An arginine in a surface loop marks this site on a bacterial iron-sulfur cluster assembly protein, just ahead of a strand whose edge is open to pairing. The binder is a 92-residue minibinder. Every structure and outcome here is computed, with no assay behind it.

Target: MAAGKPVPAPLDIAESLKSVFDPEIPTNVYDLGLIYDINVASSGDVVVLMTLTAPNCPAAGILPDDVAKTAAGVPGTARVGVILTFDVPWDKEMMSEIADVELGLTI

Starting design: SPGFDFVKFMEEIEKIFEKVEEEGIDYEELKEFLEDFFKENYGWDVLAVEIDEDGDVEIILRLSPNTIAVFRQVGNFFIFAPFNIEDLKKLR

Predicted structure:
């Protein structure tokens, strides 16, 4: 239990990440499908596994920092780690239905 | 190892910097300590260490012949970003 508050649920972290936007695609990183996993330890330590739309994306120097900073603001978090991975490449099928509509990808 | 425990990694890094603060270790001593730490515990080589005036840390690591990682620590948050070297050559 960190800072005297209940440890956050992974969903609390996920909701916070909806405020973080990819600089090239005007959709939040969560609805884009860039967040592959969120683990919250009993200590309040949070680890976010994420990717980018491409391994050579300019956002690589920005987006992980923004994700980490945003997650660290969730009450009950202790340390926040963000791991960037390209082991499973992102593709547009990972986007939520809401992101498809916002990008103009209609039926 | 394939079971990289990032929580444990964050704990270990914090202990290193607490010790540095307590003992007043200079940059060269810190760099040598980090080189030994990463080599002994992970088999990784340290290519660069940067610490700014706010105490924010950036470490460039070689994980394997074709993989470099950027590690960053800013207060309570940590970033670990491995990149394949070939992917970096494609950046503008």
């Amino acid at each position: 239990m960190a800072a005297g508050k209940p440890v956050p649920a992974p969903l609390d972290i996920a909701e916070s990440l909806k405020s973080v936007f990819d600089p090239e695609i005007p959709t939040n990183v969560y609805d884009l499908g860039l967040i592959y996993d969120i683990n919250v330890a009993s200590s309040g330590d949070v680890v976010v596994l994420m990717t980018l739309t491409a391994p050579n994306c300019p956002a690589a120097g920005i987006l992980p920092d923004d994700v980490a900073k945003t997650a660290a603001g969730v009450p009950g978090t202790a340390r926040v780690g963000v791991i960037l991975t390209f082991d499973v490449p992102w593709d547009k099928e990972m986007m939520s239905e809401i992101a498809d509509v916002e990008l103009g990808l209609t039926i | 190892s394939p079971g990289f425990d990032f929580v444990k990694f964050m704990e270990e890094i914090e202990k290193i910097f607490e010790k540095v603060e307590e003992e007043g270790i200079d940059y060269e001593e810190l760099k040598e300590f980090l080189e030994d730490f990463f080599k002994e515990n992970y088999g990784w080589d340290v290519l660069a260490v940067e610490i700014d005036e706010d105490g924010d840390v950036e470490i460039i690591l070689r994980l394997s012949p074709n993989t470099i990682a950027v590690f960053r620590q800013v207060g309570n948050f940590f970033i670990f970003a491995p990149f394949n070297i070939e992917d970096l050559k494609k950046l503008r």

The arginine is the target's R79, and it forms salt bridges with E11 and E14 in the binder's first helix. The binder's fourth strand pairs with the target's backbone at V80, V82 and L84, while its third helix reaches the target's P55 and N56. Each mutation is made in the binder and judged against the working design, the best so far.

Does F6V help or harm binding? In the first helix, F6 lies against the target's V47, G81 and I83.

Result: It is predicted to harm binding. Valine keeps only V47 and seems too short to cover this nonpolar patch. Binder F4 picks up I83, among other rearrangements, but E14 loses its salt bridge to the target's R79.

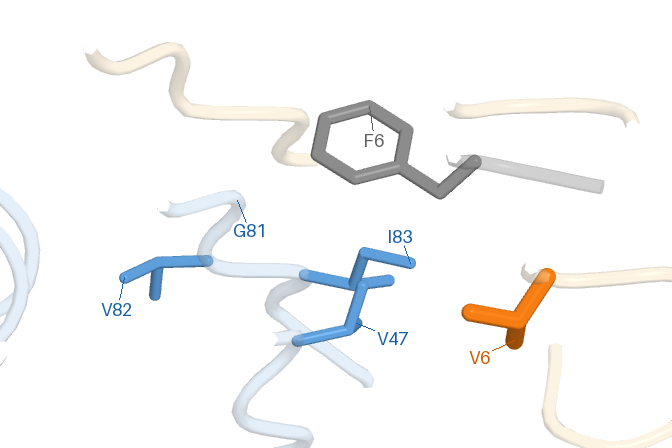
F6V beside target V47, G81 and I83, with the old side chain gray, the new one orange and target residues blue. Only one of the repeated predictions is pictured each time, with dashes for its possible hydrogen bonds; the description keeps to bonds found in a majority of the models.

Does D87W make the binder stick better? D87, in the third helix, rests on the target's P55.

Result: No, predicted binding stays roughly where it was. Tryptophan keeps P55 and also reaches the target's F86, but the added contact brings no clear benefit.

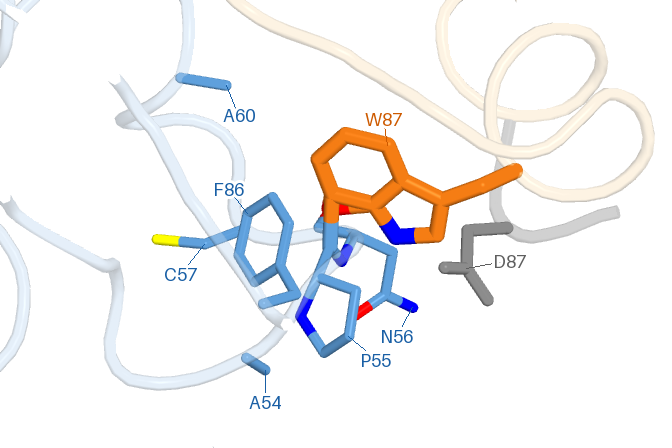
D87W near target P55, N56 and F86.

What does D56N do to binding strength? The binder's D56, in its second strand, has no lasting contact with the target.

Result: Computed strength is essentially unaffected. Asparagine makes no lasting contact either, so the lost charge probably lies too far away to matter.

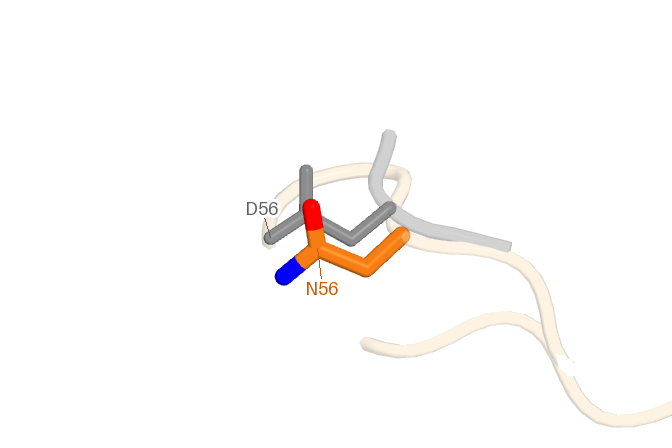
D56N, with no target residue near enough to show.

Would F78I tighten or loosen the grip? In the fourth strand, F78 leans on the target's R79 and makes backbone hydrogen bonds with V80 and V82.

Result: The modelled grip loosens sharply, and no reliable bound arrangement emerges. Isoleucine suits strands, so the likelier problem is the missing ring, whose flat face can lie against arginine.

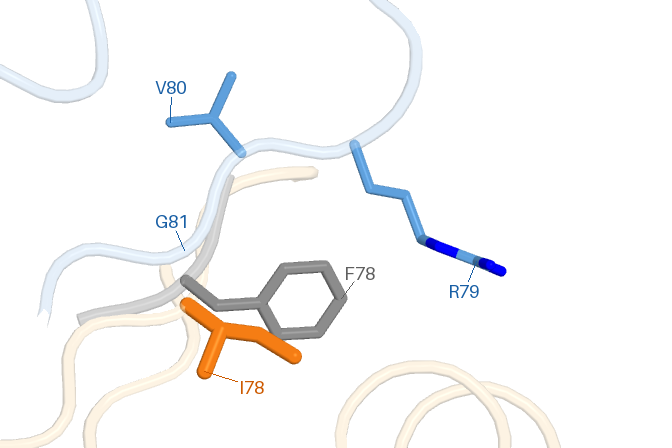
F78I beside target R79, V80 and G81.

How would you describe the impact of F78Y, which adds a hydroxyl to that ring beside the target's R79?

Result: Negligible, according to the prediction. Tyrosine preserves both the R79 contact and the backbone bonds, consistent with the ring being what matters.

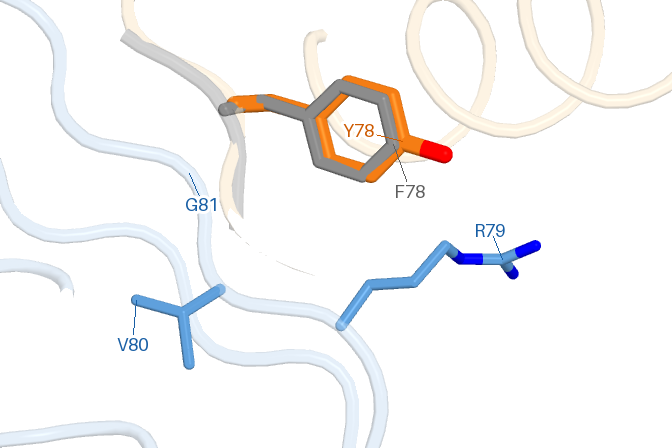
F78Y beside target R79, V80 and G81.

Is F78D a help or a harm? It puts an acid where the ring meets the target's R79.

Result: A large predicted harm, leaving the binder without a dependable placement. Aspartate might attract arginine, but it offers little packing surface and favors strands poorly. Charge apparently cannot replace the ring.

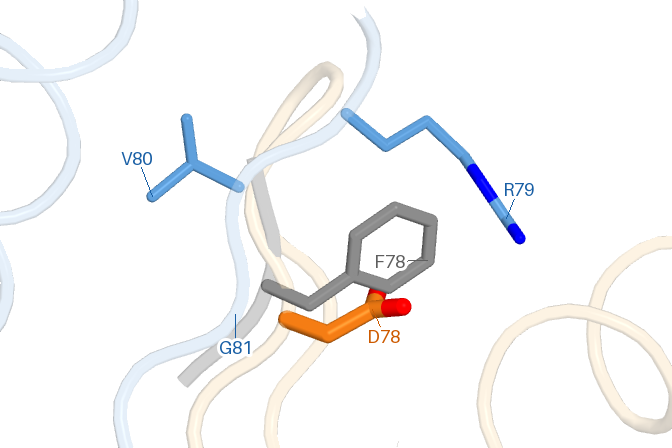
F78D beside target R79, V80 and G81.

Will the binder hold on better with L91F? L91, in the third helix, touches the target's N56.

Result: No, binding is expected to stay about level. Phenylalanine keeps N56 and adds the target's P55, while binder D87 loses P55, so the two may simply trade a contact.

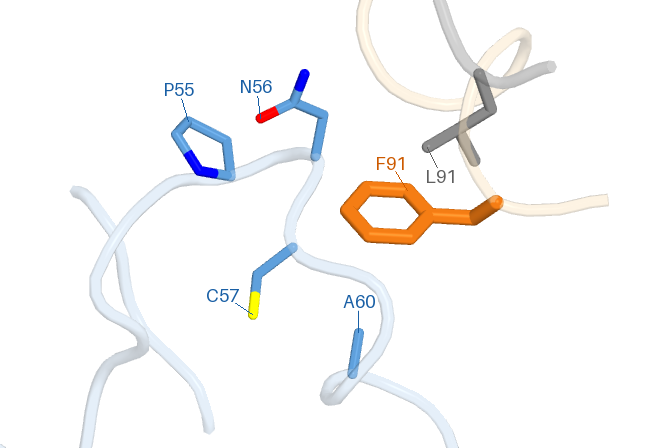
L91F near target P55 and N56, with the old binder laid onto the new pose.

How does I79W affect binding strength? The binder's I79, in the pairing strand, sits against P64 and D65 of a target helix.

Result: Predicted strength falls steeply, and the complex cannot be modelled with confidence. Tryptophan is probably too bulky to fit beside the helix while the strands stay paired.

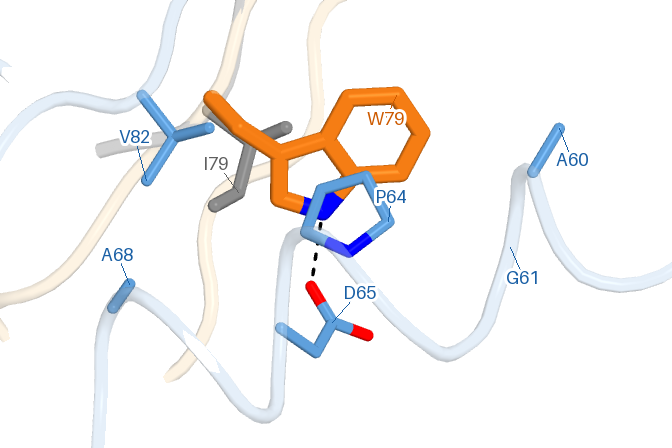
I79W near target P64, D65, A68 and V82.

Is the grip tighter or looser with D87M? This replaces the aspartate resting on the target's P55.

Result: Neither, in the prediction. Methionine leaves P55 for the target's F86. With tryptophan also neutral, this position appears tolerant.

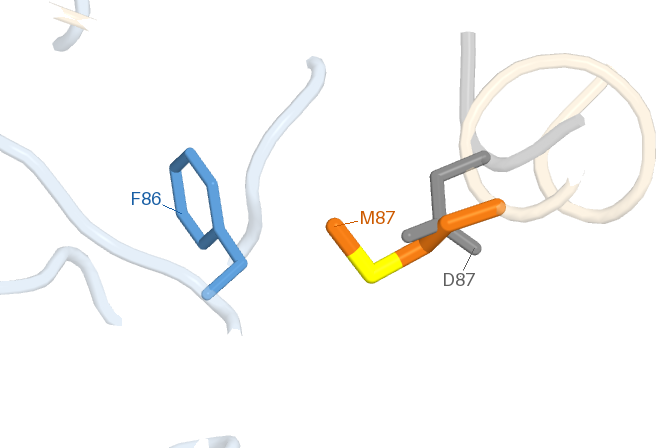
D87M near target F86, with the old binder laid onto the new pose.

What impact would you expect from F6D? It swaps the ring covering the target's V47, G81 and I83 for a small acid.

Result: Strongly negative, as computed, with no trustworthy docking. Aspartate likely leaves the patch uncovered, as valine partly did, and also brings a charge to a nonpolar surface.

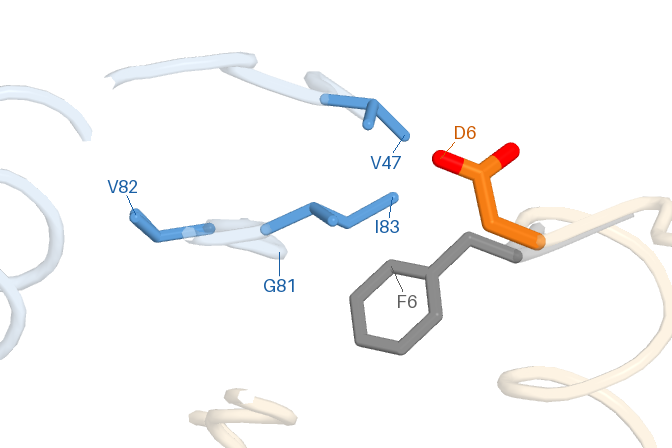
F6D near target V47, G81 and I83, with the mutant laid onto the earlier design's pose.

Does P82E harm or help? P82, in the fourth strand, only grazes the target's L84 and F86.

Result: It is predicted to help greatly, and this mutant becomes the working design. E82 makes a backbone hydrogen bond with the target's L84. Proline lacks an amide hydrogen, so replacing it plausibly extends the strand pairing, despite the nearby like charge of the target's D87. Binder F77 also trades contact with the target's V80 for A72, and a little packing is lost elsewhere.

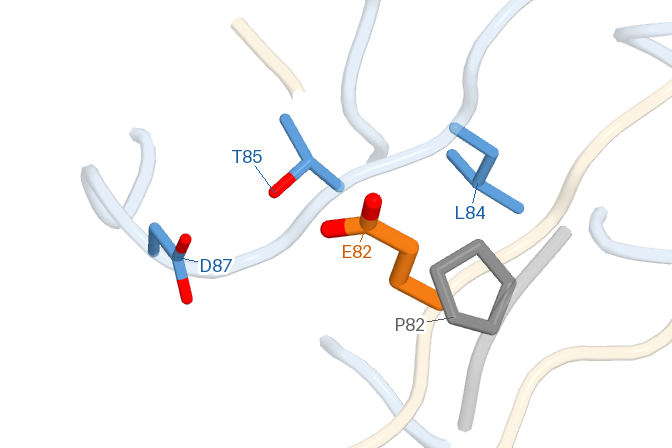
P82E beside target L84, T85 and D87.

With P82E in place, does V7N improve binding? V7, in the first helix, presses against the target's D45.

Result: No, predicted binding is much worse. Asparagine only brushes the target's N39, D45 and V47, the binder shifts, and its N76 loses a backbone bond to the target's V80. Valine's compact nonpolar shape may help seat the helix.

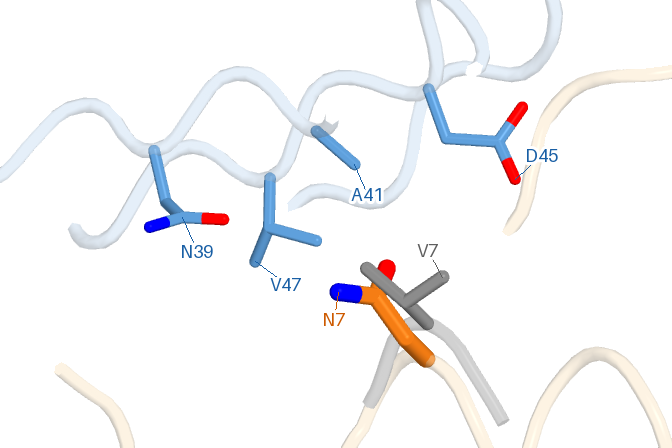
V7N near target N39, D45 and V47.

What happens to binding strength with L91K? The leucine being replaced contacts the target's N56.

Result: Computed strength drops greatly. Lysine hardly reaches N56, and distant contacts reshuffle, with binder V7 leaving the target's D45. Since phenylalanine was tolerated in the starting design, this position may need a nonpolar side chain, though the contacts do not fully explain so large a loss.

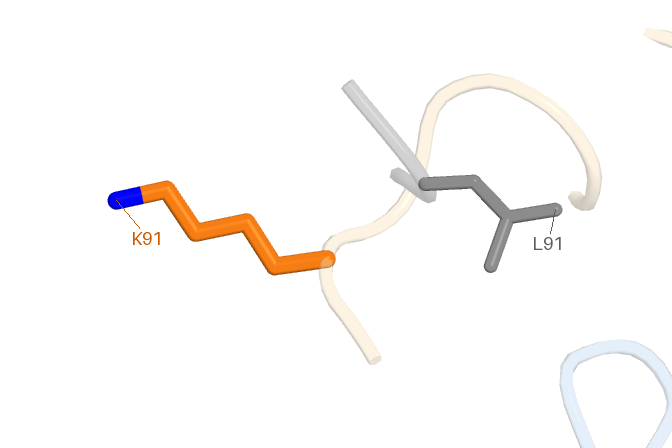
L91K, with the old binder laid onto the new pose and no target residue near enough to show.

Would F77I loosen or tighten the hold? F77, in the fourth strand, now lies on A68, K69 and A72 of the target's helix.

Result: It tightens the predicted hold, and F77I/P82E becomes the working design. Isoleucine keeps A68 and K69 but gives up A72, so extra contact is not the explanation. Its branched shape may better suit the strand.

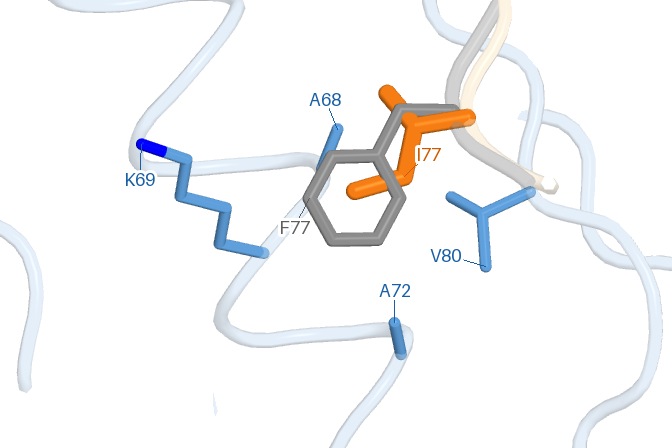
F77I beside target A68, K69 and A72.

How would you rate the impact of V74R? V74, in the third strand, makes no persistent contact with the target.

Result: Most likely negligible, by prediction. Arginine comes near the like charge of the target's K69, but flexible side chains may accommodate this cheaply.

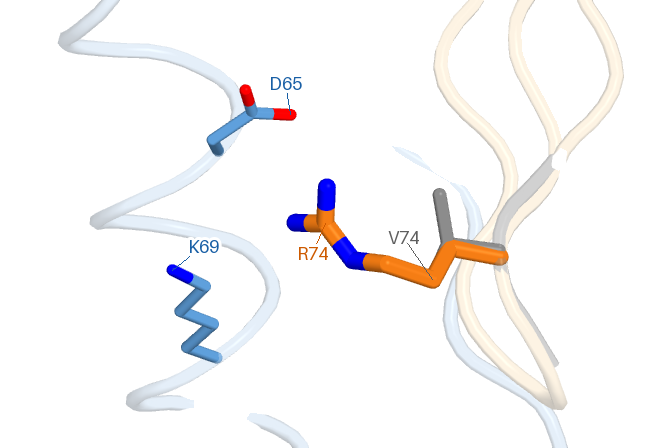
V74R near target D65 and K69.

Does N66D help or hurt? N66 sits in a binder loop without regular contact with the target.

Result: Neither, really, as modelled. Aspartate also stays clear of the target, and binder E11 loses its packing against the target's R79 at no evident cost.

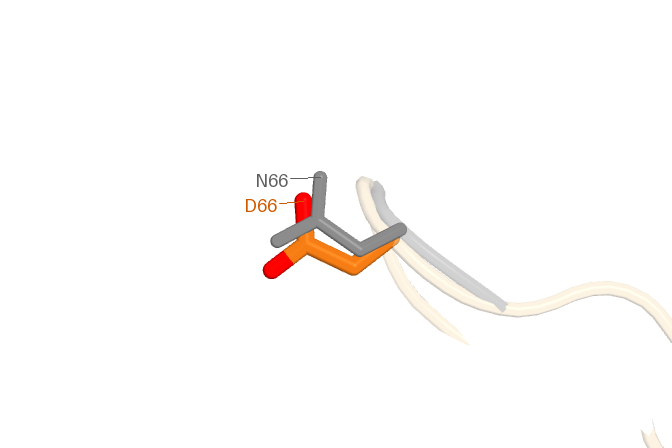
N66D, with no target residue near enough to show.

The best design overall is F77I/P82E, with a confidently modelled interface and far better predicted binding than the start.

Final design: SPGFDFVKFMEEIEKIFEKVEEEGIDYEELKEFLEDFFKENYGWDVLAVEIDEDGDVEIILRLSPNTIAVFRQVGNIFIFAEFNIEDLKKLR

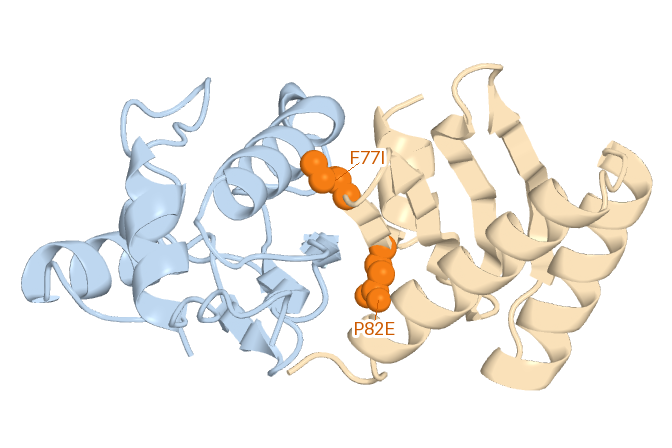
The final complex, with the target pale blue, the binder pale orange and the side chains changed from the start as orange spheres.

The predictions favor a binder strand that pairs without interruption along the target's V80, V82 and L84. Binder position 82 does better with glutamate than proline, probably through its backbone, although E82 also hydrogen bonds to the target's T85 in the final model. On that strand, the favored choices are isoleucine at 77 against the target's A68 and K69, phenylalanine or tyrosine at 78 against R79, and isoleucine rather than bulky tryptophan at 79 against P64 and D65.

Around the strand, they favor a large nonpolar side chain at binder position 6 over the target's V47, G81 and I83, valine at 7 against D45, and leucine or phenylalanine at 91 against N56. Salt bridges from binder E11 and E14 to the target's R79, and from binder R72 to the target's D65, persist but are not tested directly. Binder positions 56, 66, 74 and 87 tolerate the changes tried. The changes to avoid, by these predictions, are shrinking the ring at 6, losing it at 78, crowding 79, and putting polar or charged side chains at 6, 7 or 91.